Researcher: The target is a YdhG-like domain-containing protein from a Tissierellia bacterium: MKSNVDNYLEQNPRWKEIIIALRELLKPLDLAETISGGDISYTYQGRDVATIESLSRHVSLVFSKGVLLEDTDSVLEEPENGSIINRQLSFTTTEAVADRAEVIADFFDQAIELEKDGVKSVTEPDD

The starting minibinder is: MSRKEKLKKRFKSSVKSYRFLKKQGNPYFDQWLSVLKKQIKKHGKELEKLGDDKYIKEYKKLN

Predicted structure:
Amino acid sequence: MKSNVDNYLEQNPRWKEIIIALRELLKPLDLAETISGGDISYTYQGRDVATIESLSRHVSLVFSKGVLLEDTDSVLEEPENGSIINRQLSFTTTEAVADRAEVIADFFDQAIELEKDGVKSVTEPDD
Amino acid sequence: MSRKEKLKKRFKSSVKSYRFLKKQGNPYFDQWLSVLKKQIKKHGKELEKLGDDKYIKEYKKLN
């Protein structure tokens, strides 16, 4: 019997190995993994922390409170959708995931600490 | 990279984000501005303990 994430991987075969590599890095973290909005979502006690997005040219690992993360090596990217608060890492190879394993772990440690500190999500006042 | 240099980079990263969000002028970011200010202060105080007080002085000038 296949999980929702197994079904996601079957629908995204181009990026499957990169997504598996990311999931392995995130597996020991105290996060829940779900499918939300057509992407793989990681939550801490029901609050959004990060998503894995399959795009036409790369896989993105998107941090929902990304602007709050301390990015000492200046590796976080602003998303193409113009989000003020989200930041991401882009991957086209499994070697890039492995090379960035410590940076990914550090960003997740920071993101989880924000949730433990009670930092609330922010939404813009529109519509 | 030394511990001191890493702290300086963390301080600069948080200041950059603070100024970016402050410039938006949106009160929905007030809690997040406070979070960033605490990060900046924390790193500035740690650098002061290591003998460099330039950073905590910069923190005190943030509005």
């Amino acid at each position: 019997m296949k999980s929702n994430v197994d079904n996601y991987l079957e629908q995204n075969p181009r990026w499957k190995e990169i997504i598996i590599a990311l999931r392995e890095l995130l597996k020991p973290l105290d996060l829940a993994e779900t499918i939300s909005g057509g992407d793989i979502s990681y939550t801490y006690q029901g609050r959004d922390v990060a998503t894995i997005e399959s795009l036409s040219r790369h896989v993105s690992l998107v941090f929902s409170k990304g602007v709050l993360l301390e990015d000492t090596d200046s590796v976080l990217e602003e998303p193409e959708n113009g989000s003020i608060i989200n930041r991401q890492l882009s991957f086209t190879t499994t070697e890039a995931v492995a090379d960035r394993a410590e940076v990914i772990a550090d960003f997740f440690d920071q993101a989880i600490e924000l949730e433990k500190d009670g930092v609330k999500s922010v939404t813009e006042p529109d519509d | 990279m030394s511990r001191k240099e890493k702290l300086k980079k963390r301080f600069k990263s948080s200041v950059k984000s603070y100024r970016f969000l402050k410039k938006q002028g949106n009160p929905y970011f007030d809690q997040w501005l406070s979070v960033l200010k605490k990060q900046i202060k924390k790193h500035g105080k740690e650098l002061e303990k290591l003998g460099d007080d330039k950073y905590i002085k910069e923190y005190k000038k943030l509005n």

Modeller: All structures and outcomes here are computed, with none measured by experiment.

Researcher: The first candidate is W32L. In the binder's second helix, W32 lies against target K65, V67, L68, I85, V119, S121 and V122, and hydrogen-bonds to the K120 backbone.

Modeller: The modelled interface deteriorates. Leucine reaches only target L68 and I85, probably being too small to cover this largely hydrophobic patch.

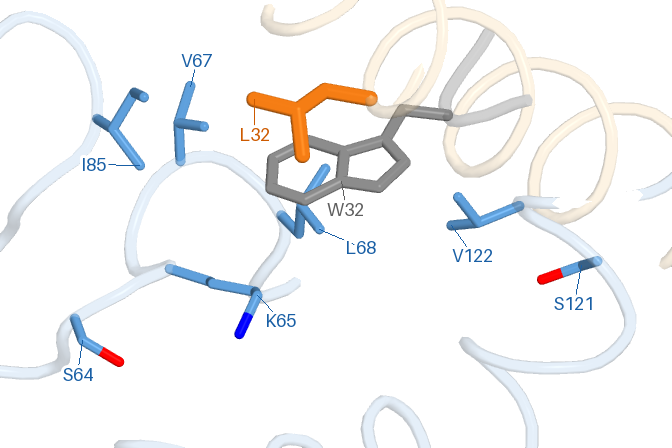
W32L by target V67, L68 and I85, with the old side chain gray, the new one orange and target residues blue. Only one of the repeated predictions is pictured each time, with dashes for its possible hydrogen bonds; some don't hold up in repeat predictions, and the text doesn't count them.

Researcher: What about W32F at the same spot?

Modeller: That is expected to help, and it becomes the incumbent. Phenylalanine gives up the hydrogen bond but keeps most of the packing, while binder Q31 gains contact with target V119. A compact ring seems to cover the patch with a better fit.

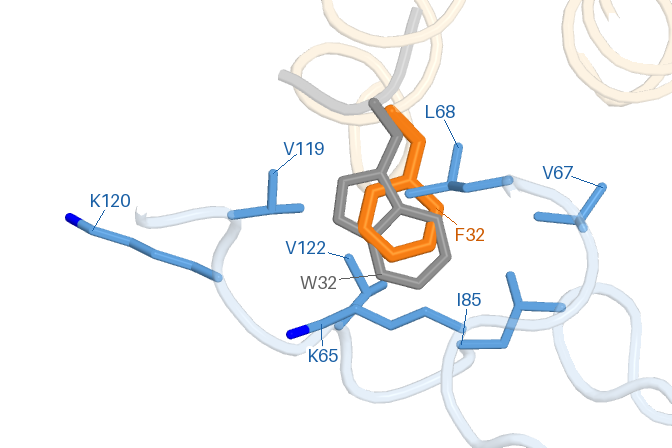
W32F among target K65, V67, L68, I85, V119 and V122.

Researcher: Next is L21F, in the first helix, where leucine touches target V67.

Modeller: It is predicted to be very harmful. No reliable binding arrangement emerges, perhaps because the ring lacks room.

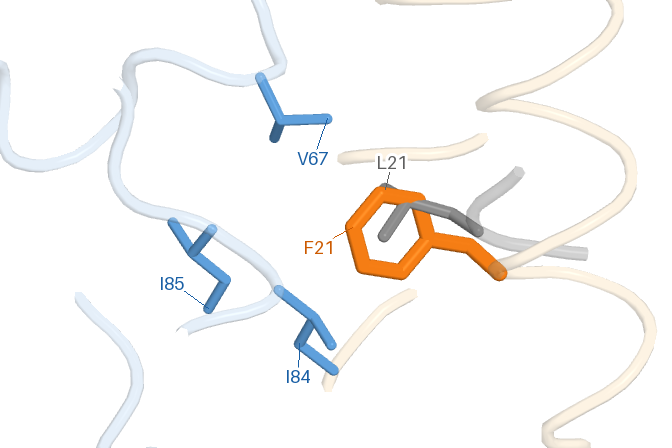
L21F near target V67, I84 and I85.

Researcher: And S17N+L21Q+F29L+L36R? S17 hydrogen-bonds to the target's V67 backbone, L21 touches V67, F29 meets I84, I85 and V122, and L36 meets L68.

Modeller: The modelled interface deteriorates sharply. Binder N17 and Q21 lose steady contact, though L29 and R36 still reach the target. Polar groups may suit this greasy surface poorly, but no mutation is isolated.

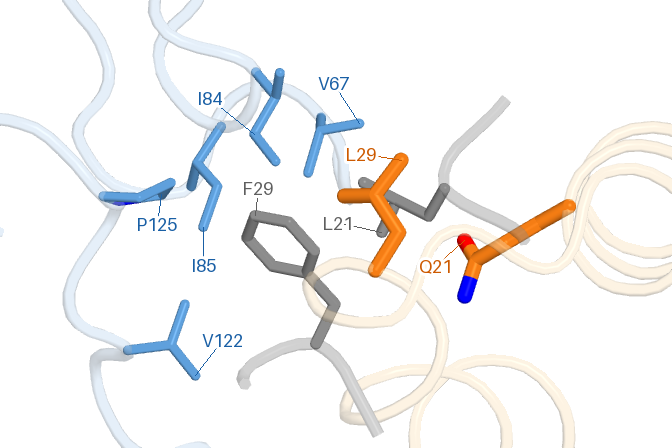
F29L and L21Q near target V67, I84, I85 and V122.

Researcher: How does R10Y fare? This first-helix arginine rests on target E70 and T72, with salt bridges to E70 and D106.

Modeller: It is predicted to be harmless, with no clear gain, so the incumbent stays. The binder shifts, and tyrosine lies along target E70, D71 and T72. New backbone bonds to target S74 may offset the lost bridges.

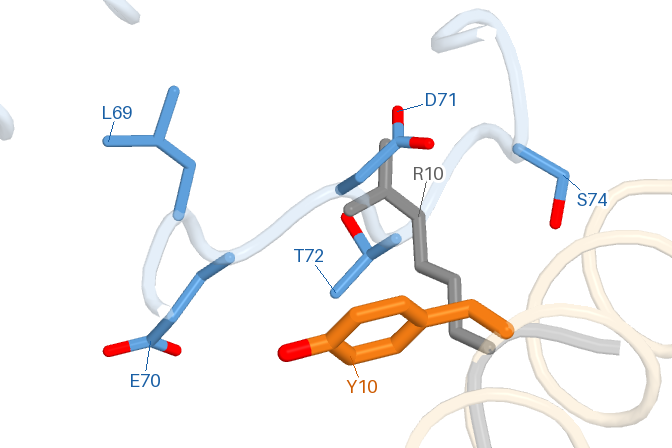
R10Y by target E70, D71 and T72, with the old binder overlaid on the new pose.

Researcher: Consider K6L+S13R+F20Y+L21F, all in the first helix. K6 grazes target T72, S13 touches E70 and bonds to the D71 backbone, F20 meets I84, and L21 meets V67.

Modeller: Expect that to hurt badly: the binder finds no dependable placement. L21F did the same alone, so the others cannot be judged.

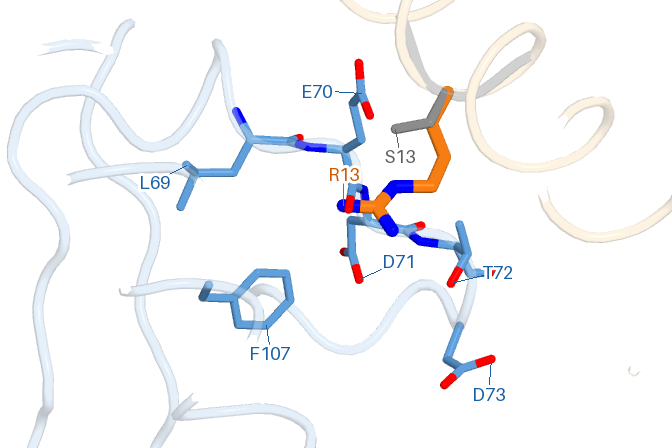
S13R near target E70, D71 and T72, with the variant overlaid on the earlier pose.

Researcher: What of N26W+F29W+Q31L? N26, in the binder's loop, brushes target P125. F29 meets I84, I85 and V122, while Q31 touches V119 and bonds to the K120 backbone.

Modeller: The modelled interface deteriorates greatly, and the pose is uncertain. Tryptophan could crowd the site, and leucine cannot make glutamine's side-chain hydrogen bond, but the cause is unresolved.

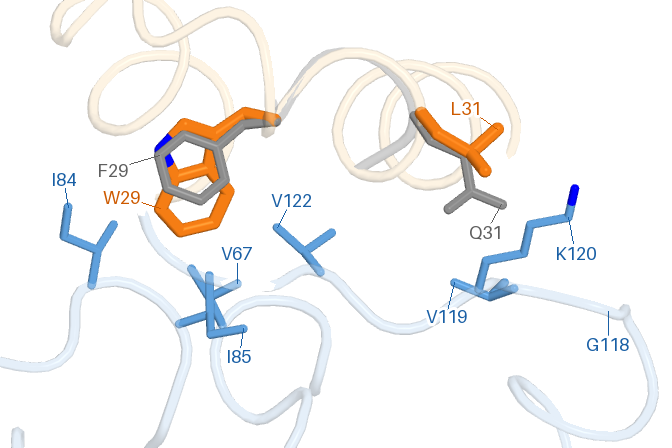
F29W and Q31L near target I85, K120 and V122, with the variant overlaid on the earlier pose.

Researcher: Then S17P+F32R+L36I+Q39E. S17 bonds to the target's V67 backbone, F32 covers the hydrophobic patch, L36 meets L68, and Q39 bonds to L68's backbone beside E70.

Modeller: The set is predicted to be severely harmful, leaving no trustworthy pose. Proline may disrupt the helix, arginine brings charge to the patch, and glutamate could repel target E70.

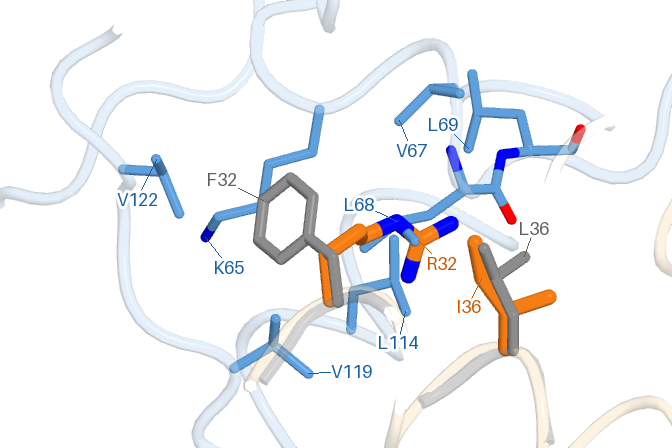
F32R and L36I near target V67, L68 and V119, with the variant overlaid on the earlier pose.

Researcher: And S13V+S14R+F32Y+L36I? S13 bonds to the target's D71 backbone and S14 skims E70, with F32 and L36 as before.

Modeller: This is expected to hurt considerably. Binder Y32 retains most of the packing and R14 bonds to the target's L68 backbone, but the backbone bonds from binder positions 13, 17 and 39 disappear. Those losses may outweigh the gains.

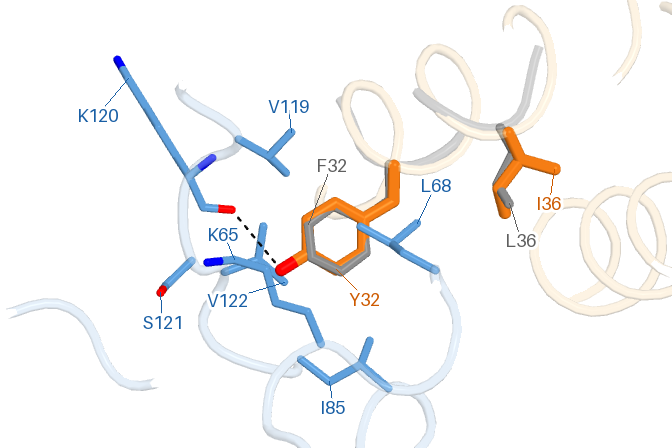
F32Y and L36I by target L68, I85 and K120.

Researcher: Next comes K6Q+R10H+L36M+H43N. K6 brushes target T72, R10 bridges to E70 and D106, L36 meets L68, and H43, in the second helix, hydrogen-bonds to E70.

Modeller: The modelled interface deteriorates markedly. The binder shifts, with H10 reaching target S74 and L76, and N43 losing steady contact. Giving up both holds on target E70 may contribute.

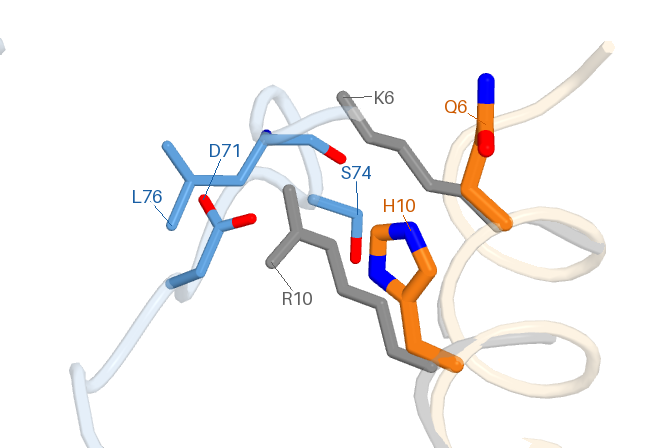
R10H and K6Q by target S74 and L76, with the old binder overlaid on the new pose.

Researcher: What does K6I+K9R+F20L do? Along the first helix, K6 grazes target T72, K9 rests on it, and F20 meets I84.

Modeller: The modelled interface improves, making this the incumbent. Binder R9 adds a salt bridge to target D73, L20 still meets I84, and I6 has no steady contact. The mutations may suit this edge of the site, but none earns individual credit.

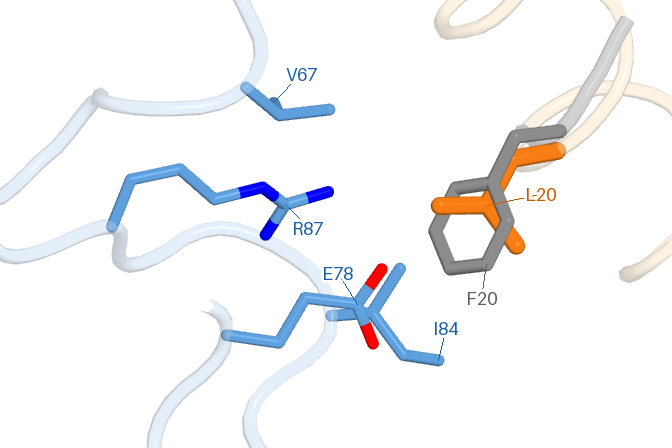
F20L near target E78, I84 and R87.

Researcher: How about R19K+Y28D+K42R+H43L? R19 and K42 lack steady contacts, Y28 starts the second helix against target P125, and H43 bonds to E70.

Modeller: Together they are predicted to be helpful and are carried forward. Binder R42 forms a salt bridge with target E70, while D28 and L43 only brush the target and K19 stays clear. The bridge plausibly replaces histidine's bond, though its effect is not isolated.

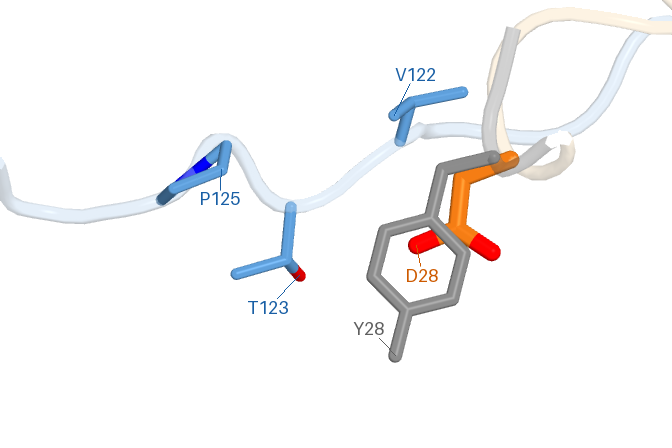
Y28D near target V122, T123 and P125.

Researcher: Now R9K+F32L+R42K. R9 bridges to target D73, F32 covers the patch, and R42 bridges to E70.

Modeller: Those are expected to hurt a great deal. The binder shifts: K42 keeps its bridge, K9 moves to target S74, and L32 loses K65, V67 and V119. Given W32L, the missing ring is a likely contributor.

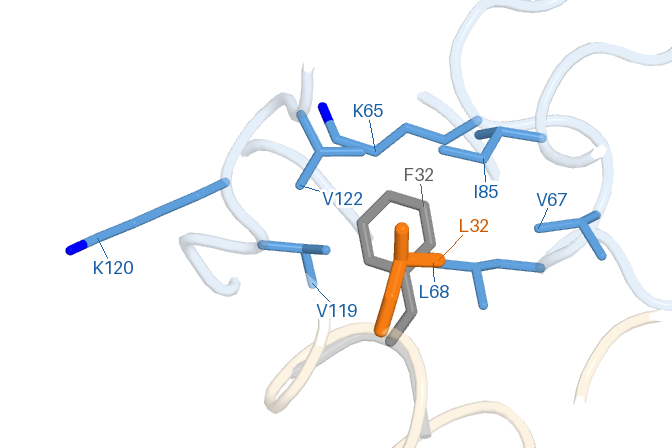
F32L among target V67, L68, I85 and V122.

Researcher: And R10N+F32M+L43M? R10 holds target E70, T72 and D106, F32 is on the patch, and L43 skims E70.

Modeller: The modelled interface deteriorates steeply. In a shifted pose, binder N10 bonds to the target's D71 backbone, M32 reaches just K65, L68 and I85, and M43 has no steady contact. Thinner packing and lost salt bridges may both matter.

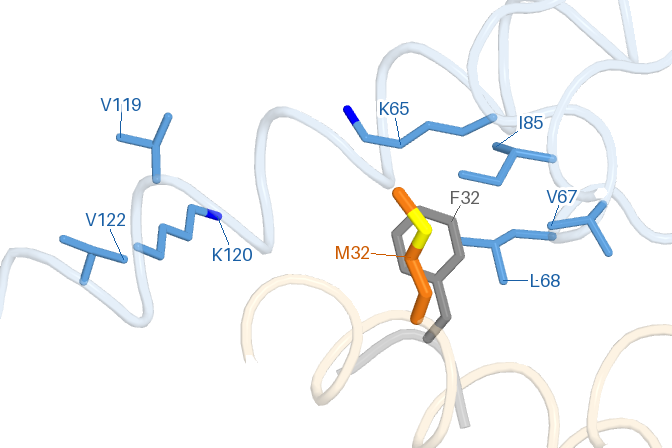
F32M among target K65, V67, L68 and I85.

Researcher: What about R9K alone? The arginine rests on target T72 and bridges to D73.

Modeller: It is predicted to be harmless, and the incumbent stands. Lysine keeps T72 without the bridge, suggesting that this bridge adds little.

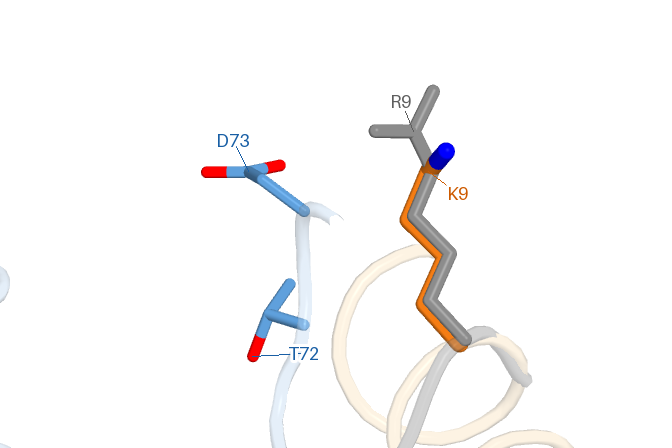
R9K beside target T72 and D73.

Researcher: And L20I? In the incumbent, L20 only grazes target I84 and R87.

Modeller: The modelled interface is essentially unchanged, so leucine stays. Isoleucine brushes those and target E78, probably too lightly for its shape to matter.

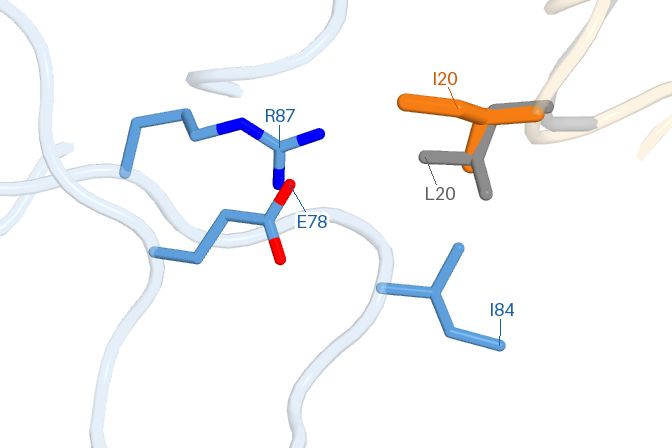
L20I near target E78, I84 and R87.

Researcher: Take R10H+S17N+L21A+F29L. R10 holds target E70, T72 and D106, S17 bonds to the V67 backbone, L21 meets V67 and I84, and F29 meets I85 and V122.

Modeller: That combination is predicted to be highly harmful. The binder shifts, with H10 bonding to the target's L76 backbone and N17 to that of I84, while A21 and L29 lie against V122. The smaller hydrophobic side chains may no longer hold the helices in their former place.

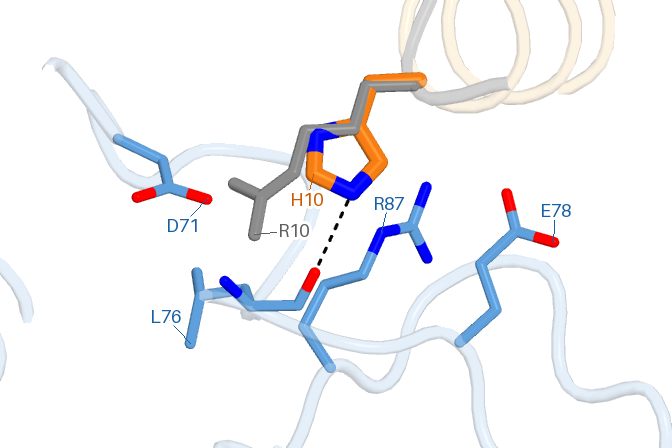
R10H near target D71, L76 and E78, with the old binder overlaid on the new pose.

Researcher: What happens with R9T+Q24F+L36D+Q39K? R9 contacts target T72 and D73, Q24 meets I84, L36 meets L68, and Q39 bonds to L68's backbone.

Modeller: It is expected to hurt substantially. Binder T9 and F24 keep their packing, and K39 even adds a bridge to target E70, but D36 scarcely reaches L68. A carboxylate beside that leucine is a plausible, unproven cause.

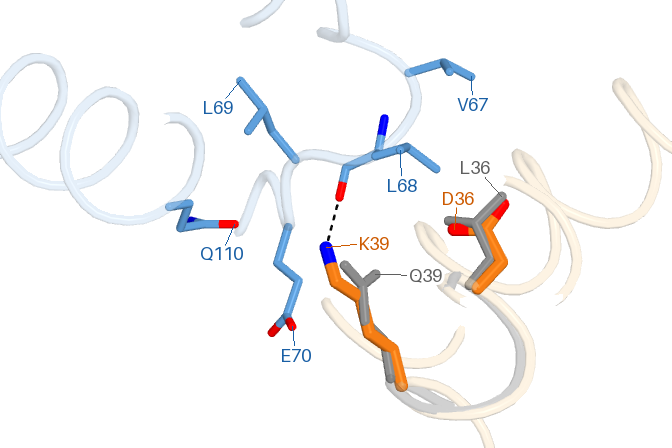
Q39K and L36D by target L68 and E70.

Researcher: And Q24K+F32D+Q39A+L43N? Q24 meets target I84, F32 covers the patch, Q39 bonds to the L68 backbone, and L43 skims E70.

Modeller: The modelled interface deteriorates heavily. Binder K24 still meets target I84, but D32 retains only L68, while A39 and N43 just brush E70. Lost hydrophobic cover and the lost backbone bond probably contribute.

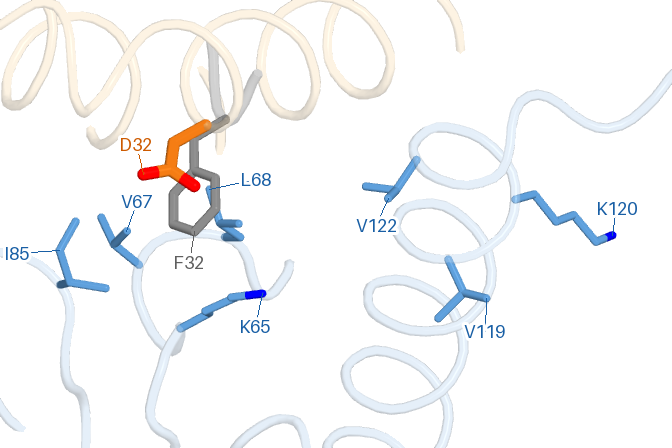
F32D among target V67, L68, I85 and V119.

Researcher: Which design is best overall?

Modeller: The incumbent, carrying K6I+K9R+R19K+F20L+Y28D+W32F+K42R+H43L. Its modelled interface is confident and far better than the start's: MSRKEILKRRFKSSVKSYKLLKKQGNPDFDQFLSVLKKQIKRLGKELEKLGDDKYIKEYKKLN

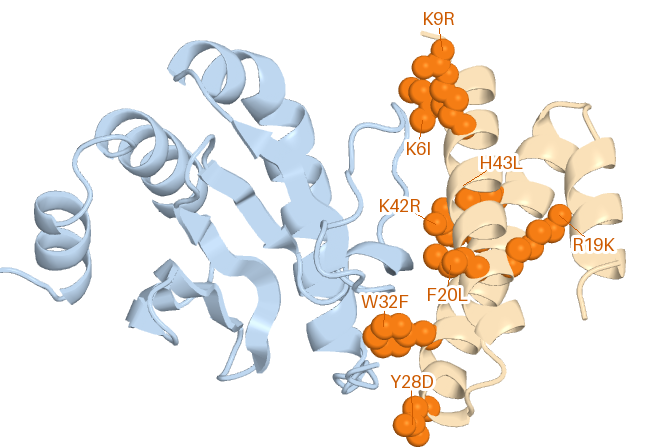
The final complex, with the target pale blue, the binder pale orange and the changed side chains as orange spheres.

Researcher: What does this target want from a binder?

Modeller: The predictions favor a ring at binder position 32, with phenylalanine ahead of tryptophan, covering target V67, L68, I85, V119 and V122. Binder L21, F29, V35 and L36 supply the surrounding hydrophobic packing. Binder S13, S17, Q31 and Q39 hydrogen-bond to the target's backbone, and R10 and R42 pair with target E70, although tyrosine also serves at 10. Positions 9 and 20 tolerate conservative swaps.

The clearest things to avoid are leucine at 32 and phenylalanine at 21. Charge at 32 or 36 and replacement of the backbone-bonding residues also look unfavorable, but that evidence comes only from combined mutations.